The target is a MoaD/ThiS family protein from the Terrabacteria group.

Target sequence: MTSIELRLPSMLASAAGGSTRIRVTGETARQALDDAFARHPLLRTHLLDEEGHVREHVHLFLNEDDIRERLAAELHEGDQLVVLQQMSGGRS

Starting antibody Fv, numbered sequentially along each chain: VH: QVQLVQSGAELKKPGSSVKVSCKASGYTFKGGSMNWVKQAPGQGLEWIGRIFLPSDHTHYNQDFKDKATLTVDKSTNTAYMELSSLRSEDTAVYYCAREKGSILIDWGQGTLVTVSS VL: DIQMTQSPSTLSASVGDRVTITCKASENVNDFLSWYQQKPGKAPKLLIYGASNLGTGVPSRFSGSGSGTDFTLTISSLQPDDFATYYCGQNSNDPMTFGQGTKVEVK

A model of the two together, with the target as the first chain:
């Protein structure tokens, strides 16, 4: 089990207990997300669809890698999961 | 090991714009975020915003949303901050700072921007 | 926005003194709090991260404590190199915010 930082968009802070950063535990990105969802159930609704896939406007990065299709990705000490809602295309 | 070198001091007139550069070495612009911080003369630190390098997604302090534009050129490992419609209260030292996890671990030397008529 | 309030704003001290600086957050920031040291004309330097962890190369006379909303930076025995301005900063929630600073100056 690896403990890492999950970073959220600021508009999701209320769904995560008022913070855009939470510590999560898991061997994979999927498990770490499930740890977050166990403590913050509303967060799951914002990030995953009914079938458990990352929603189309949500980006999920493990460090520099987009892993929306690779939630089985293995976690290592010092990793960071970053959730973004992609809004680039000009000023944000 | 990681170095952030910023462009030199700028003297600008009100109404103009300025683009400050921040070139990194010992660190590739593939992961993490580059942050920018303002320090007006004799004042504390004020966060301007950050750019998340993997996706170019930006987050701005609301106070700077119409003032600053953050960009990055990954081919030159250089981050940029452009300040528009300069006014005297924009006179400050501006820092770039590398984010690792939740902390600003490496800072550039700062760029003084002076706005005067 | 999470407001960070430091006390005191200015502190006069002598070499060898124990110095204590406090930082209070208007909302819970868990342990996502850092302390920075800044000398005139130079960039801030990270001292403490995660409320209590020493940054690389930071002397052990520096220590940090606290969680949630109340945090303390302590210098156990002030050295000449420690006369500077100190800032706390939170990165728990956007916007990142800093305390107003505490200037530690020669008594």
């Amino acid at each position: 089990m690896t403990s890492i930082e999950l970073r959220l968009p600021s508009m999701l802070a209320s769904a995560a207990g008022g913070s855009t950063r939470i510590r999560v535990t898991g061997e994979t990105a999927r498990q770490a997300l499930d740890d977050a969802f166990a403590r913050h159930p509303l967060l799951r609704t914002h990030l995953l669809d009914e079938e458990g896939h990352v929603r189309e406007h949500v980006h999920l990065f493990l460090n520099e890698d987009d892993i929306r299709e690779r939630l089985a990705a293995e976690l290592h000490e010092g990793d960071q999961l970053v959730v973004l809602q992609q809004m680039s295309g000009g000023r944000s | 090991q990681v170095q952030l070198v910023q462009s030199g001091a700028e003297l600008k007139k009100p109404g103009s714009s300025v683009k400050v550069s921040c070139k990194a070495s010992g660190y590739t612009f593939k992961g993490g975020s580059m942050n920018w911080v303002k320090q007006a003369p004799g004042q504390g630190l004020e966060w301007i915003g950050r750019i998340f390098l993997p996706s170019d997604h930006t987050h701005y302090n609301q106070d700077f949303k119409d003032k600053a534009t953050l960009t990055v050129d990954k081919s030159t490992n250089t981050a940029y901050m452009e300040l528009s419609s300069l006014r005297s209260e924009d006179t400050a030292v501006y820092y770039c700072a590398r984010e690792k996890g939740s902390i600003l671990i490496d800072w550039g030397q700062g760029t003084l921007v002076t706005v005067s008529s | 926005d999470i407001q960070m309030t430091q006390s005191p704003s200015t502190l006069s001290a002598s070499v060898g003194d124990r110095v204590t600086i406090t930082c209070k957050a208007s909302e819970n920031v868990n342990d996502f709090l850092s302390w920075y040291q800044q000398k005139p004309g130079k960039a801030p330097k990270l001292l403490i991260y995660g409320a209590s962890n020493l940054g690389t190369g930071v002397p052990s006379r520096f220590s940090g404590s606290g969680s949630g909303t109340d945090f303390t930076l302590t210098i156990s025995s002030l050295q000449p190199d420690d006369f500077a301005t100190y800032y706390c900063g939170q990165n728990s929630n956007d916007p990142m915010t800093f305390g107003q600073g505490t200037k530690v100056e020669v008594k």

All structures and binding effects here are predicted by computation; none is measured.

## Step 1: VL F32→D

The predicted binding outlook for VL F32→D is strongly negative. In CDR-L1, F32 rests against target E5, R21 and R23; with aspartate, the complex cannot be modelled reliably. An acid might seem suited to two arginines, but their flat ends and long stems probably favor contact with a ring, and target E5 may repel the charge. The starting design remains the parent sequence.

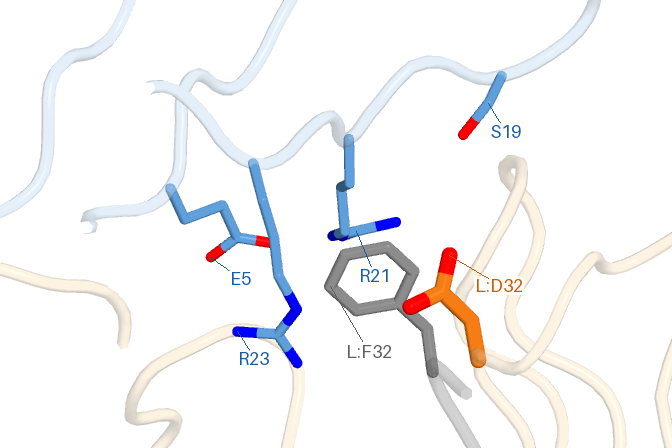
VL F32→D near target E5, S19, R21 and R23, with the old side chain gray, the new one orange and target residues blue. Dashes in these pictures mark polar contacts in a single prediction; some don't hold up in repeat predictions, and the text doesn't count them.

## Step 2: VH S102→N

VH S102→N modifies CDR-H3, and predicted affinity falls. The serine sits against target R21, while the asparagine variant has no dependable placement. A larger amide may fit poorly here, though no new contacts are available to confirm this. S102 stays.

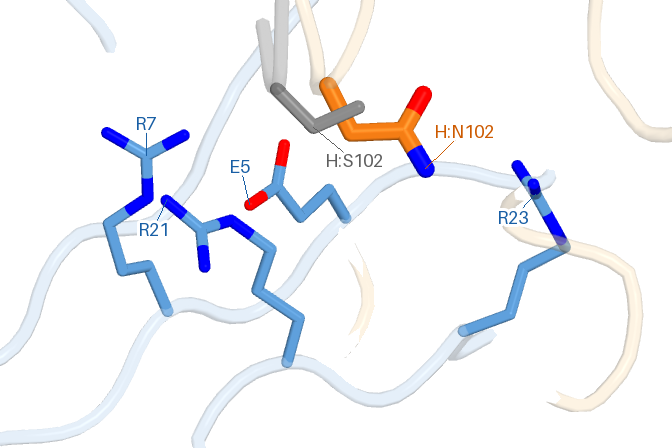
VH S102→N near target E5, R7, R21 and R23.

## Step 3: VL F32→K

With VL F32→K, modelled binding deteriorates sharply versus the parent sequence. The ring that meets target E5, R21 and R23 is removed, and the docking becomes uncertain. Lysine could pair with E5 but would face both arginines. Since either charge does badly, aromatic packing is the likely requirement, and F32 is kept.

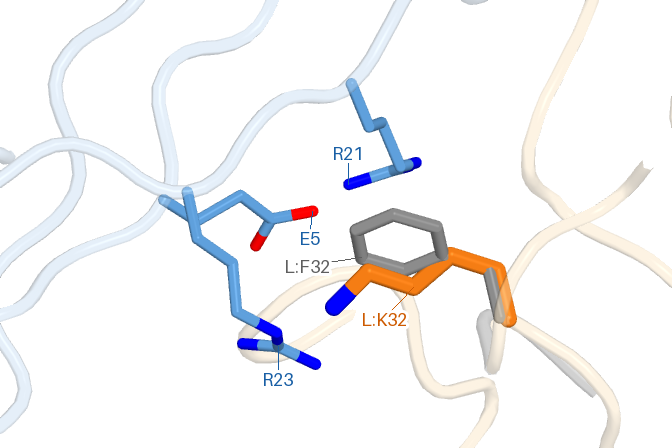
VL F32→K, overlaid on the parent pose, near target E5, R21 and R23.

## Step 4: VH F52→T

The predicted consequence of VH F52→T is much weaker binding. In CDR-H2, F52 covers a hydrophobic patch formed by target strand residues F61, V82 and L84. The variant yields no trustworthy complex, plausibly because threonine is too short and polar to span that patch. The edit is dropped.

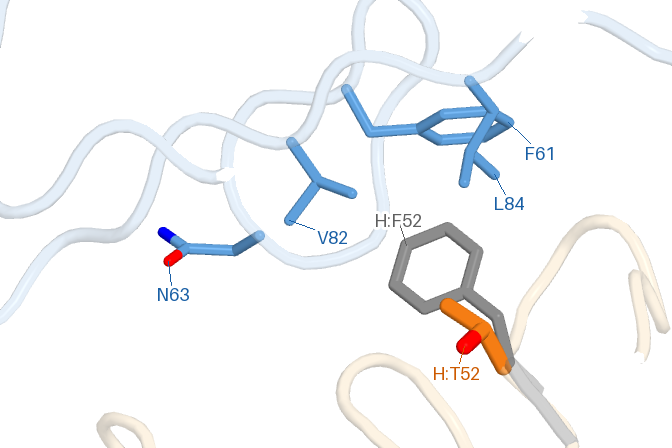
VH F52→T, overlaid on the parent pose, near target F61, N63, V82 and L84.

## Step 5: VH P54→H

The computed binding call for VH P54→H is a large loss. Proline lies against target F61 and E64; with histidine, the binding geometry is unresolved. Proline probably supplies both a compact surface and a restraint on the CDR-H2 backbone, which the bulkier histidine would not reproduce. P54 stays.

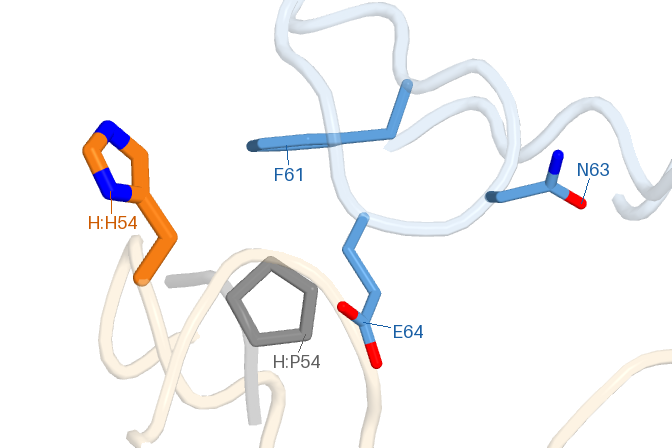
VH P54→H near target F61, N63 and E64.

## Step 6: VL N91→D

Carrying VL N91→D, the modelled complex appears more stable than that of the parent sequence. In CDR-L3, asparagine hydrogen-bonds to target R7 and R21. Aspartate gives up the R7 bond but keeps the backbone hydrogen bond to R21, presses against that residue and forms a salt bridge with it. Charge pairing probably explains the gain in this background. The edit enters the parent sequence.

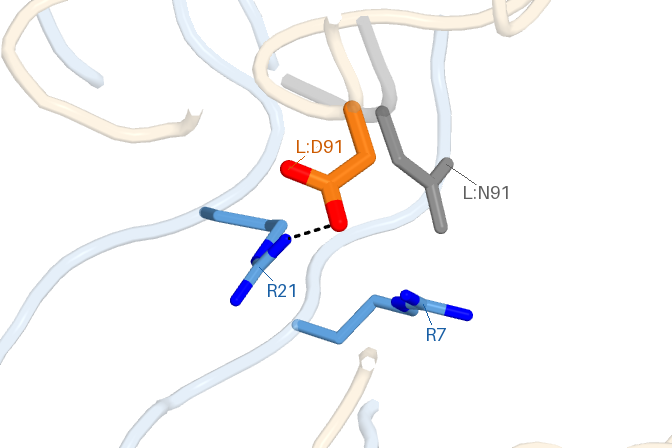
VL N91→D near target R7 and R21.

## Step 7: VL N53→R

For VL N53→R, the predicted outlook is neutral. Neither side chain at this CDR-L2 position makes lasting contact with the target. Elsewhere, VL F32 regains contact with target E5, without evident benefit. The edit is not retained.

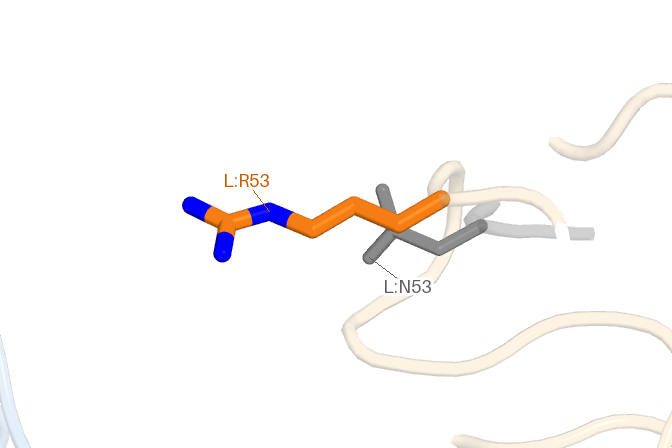
VL N53→R, with no target residue close enough to draw.

## Step 8: VH S33→D

VH S33→D alters CDR-H1, and predicted affinity rises. Serine has no consistent partner on the target, whereas aspartate forms a salt bridge with R7. That arginine also lies near VH R50, so the acid may ease a crowding of positive charge as well. D33 joins VL D91 in the parent sequence.

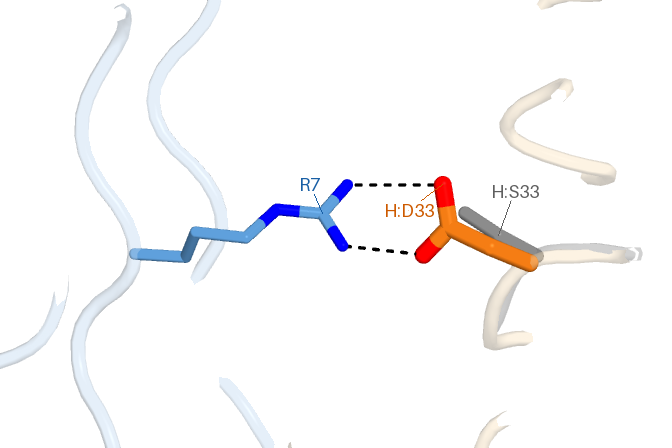
VH S33→D near target R7.

## Step 9: VL N53→R + VL D91→N

With VL N53→R + VL D91→N, modelled binding holds about steady. Position 53 again finds no regular partner. In the current parent, D91 touches target R21 and makes a backbone hydrogen bond to it, but no longer shows the salt bridge. N91 keeps both contacts and adds a hydrogen bond. The charge at 91 may matter less once VH D33 is present, although the reversal is not tested alone. Neither edit is adopted.

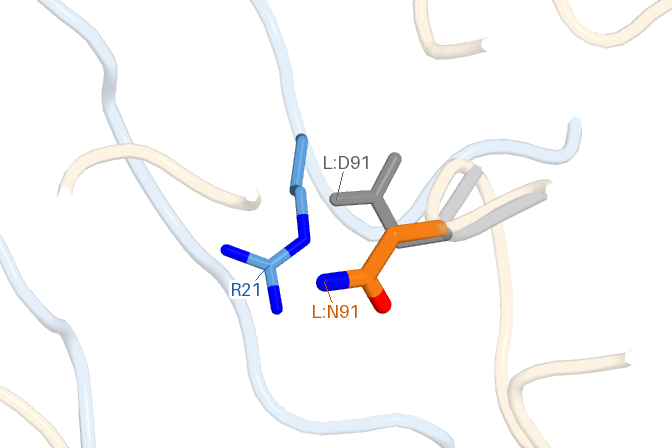
VL D91→N near target R21.

## Step 10: VH R50→K + VH F52→N

The computed result of VH R50→K + VH F52→N is far poorer binding. R50 leans on target R7 despite the like charges of R7 and R21, and F52 covers target F61, V82 and L84. The variant cannot be placed with any certainty. Losing the ring is a plausible cause, given step 4, but the lysine's share is unknown. Both edits are discarded.

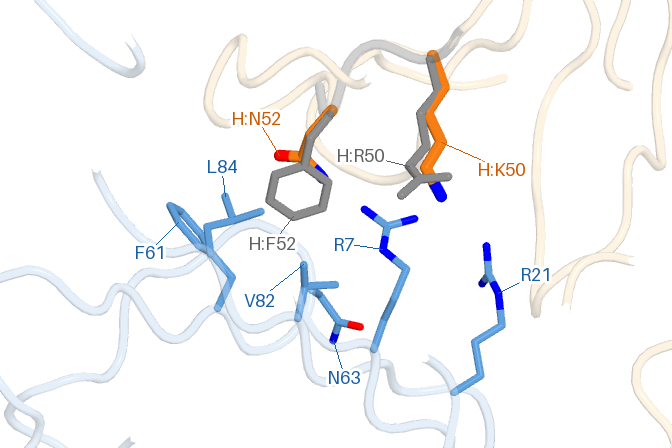
VH R50→K + VH F52→N, overlaid on the parent pose, near target R7, R21, F61, V82 and L84.

## Step 11: VH S55→N

The predicted call for VH S55→N is essentially no change. Both residues touch target F61 from CDR-H2, and the amide gains no further partner. The site seems to accept either small polar side chain. The parent sequence keeps S55.

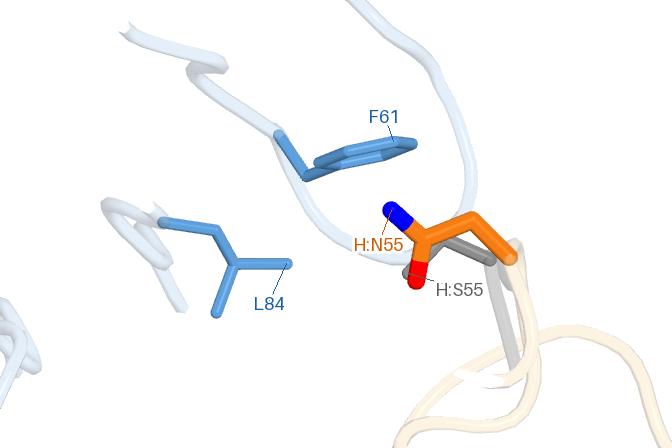
VH S55→N near target F61 and L84.

## Step 12: VH D33→K + VH F52→Y

Carrying VH D33→K + VH F52→Y, the modelled complex appears far less stable. The parent pairs D33 with target R7 and seats F52 on the hydrophobic patch; the variant has no reliable arrangement. Lysine would turn attraction to R7 into repulsion, and tyrosine may push a hydroxyl into nonpolar surroundings. Their effects cannot be separated, and neither is kept.

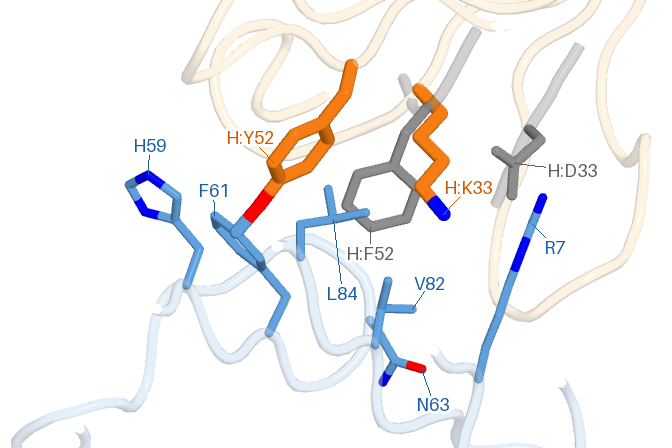
VH D33→K + VH F52→Y near target R7, F61, V82 and L84.

## Step 13: VH G101→T + VL D91→N

VH G101→T + VL D91→N changes both CDR3 loops, and predicted affinity rises. G101 only grazes target E5 and Q80, while threonine settles against Q80. N91 keeps the backbone hydrogen bond to target R21 and trades packing for another hydrogen bond to it. Step 9 suggests that this reversal is roughly neutral, which points toward threonine, but the gain is established only for the pair. Both edits enter the parent sequence.

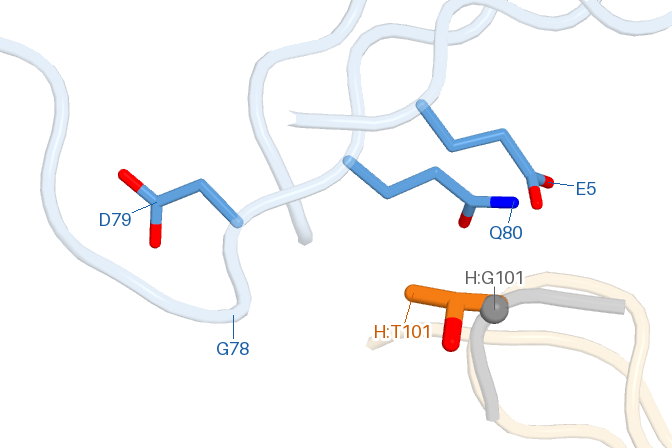
VH G101→T near target E5, G78, D79 and Q80.

## Step 14: VH L53→R

With VH L53→R, computed binding deteriorates. The CDR-H2 leucine has no persistent target contact. Arginine forms a salt bridge with target E64, and VH S102 gains a backbone hydrogen bond to target E5. However, VH K30, R50 and T101 lose their packing against target E64, R7 and Q80, respectively. The new bridge may shift the binder enough to cost more than it returns. L53 stays.

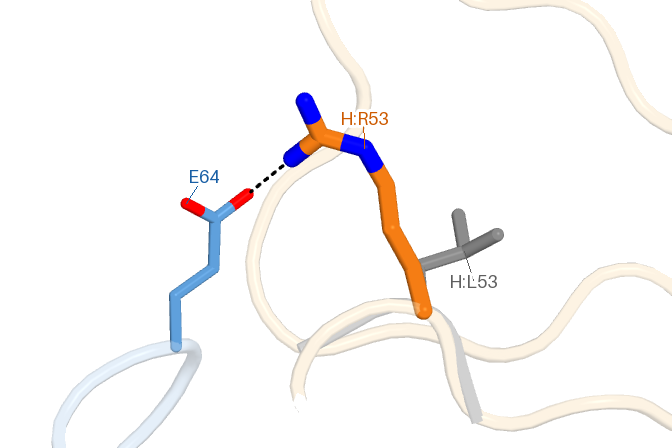
VH L53→R near target E64.

## Step 15: VH F52→N

For VH F52→N alone, predicted binding worsens greatly. Phenylalanine lies against target F61, V82 and L84, whereas asparagine loses F61 and merely brushes R7, V82 and L84. VH T101 also loses its contact with target Q80. As with threonine, a small polar residue seems unable to cover the patch. The edit is dropped.

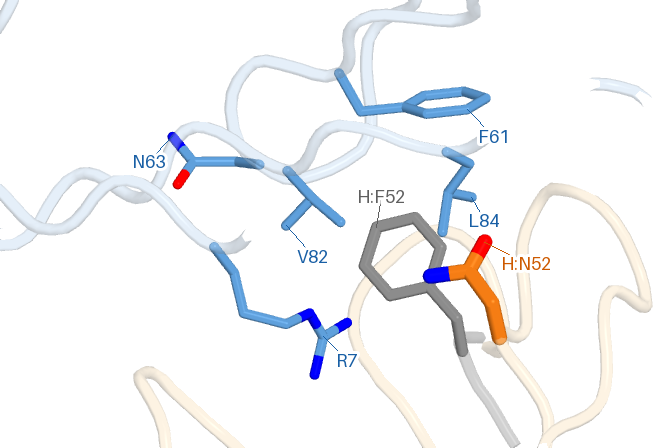
VH F52→N near target R7, F61, N63, V82 and L84.

## Final design and target preferences

The best design comes from step 13 and is predicted to bind far better than the start, with a confidently modelled interface. Its net edits are VH S33→D + VH G101→T, since VL 91 has returned to asparagine.

Final sequence: VH: QVQLVQSGAELKKPGSSVKVSCKASGYTFKGGDMNWVKQAPGQGLEWIGRIFLPSDHTHYNQDFKDKATLTVDKSTNTAYMELSSLRSEDTAVYYCAREKTSILIDWGQGTLVTVSS VL: DIQMTQSPSTLSASVGDRVTITCKASENVNDFLSWYQQKPGKAPKLLIYGASNLGTGVPSRFSGSGSGTDFTLTISSLQPDDFATYYCGQNSNDPMTFGQGTKVEVK

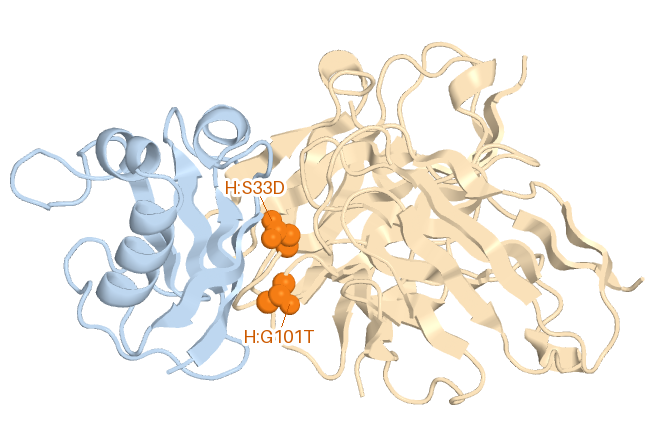
The final complex, with the target pale blue, the binder pale orange and the side chains that differ from the start as orange spheres.

The predictions favor phenylalanine at two anchors: VH F52 on target F61, V82 and L84, and VL F32 against target R21 and R23. They also prefer proline to histidine at VH 54, beside target F61 and E64.

Around these anchors, they favor acids facing the target's arginines: VH D33 with R7, alongside the untested bridges from VH E99 to R7 and R21 and from VL D31 to R23. VL 91 can engage target R21 as either aspartate or asparagine, depending on the background. Compact polar residues suit CDR-H3, with VH T101 at target Q80 and VH S102 at target E5 and R21. VH 55 and VL 53 tolerate the alternatives tried.

The predictions argue against charges at VL 32, small polar residues at VH 52, asparagine at VH 102 and probably a positive charge at VH 33. They also disfavor gaining a salt bridge at the expense of existing packing, as with arginine at VH 53.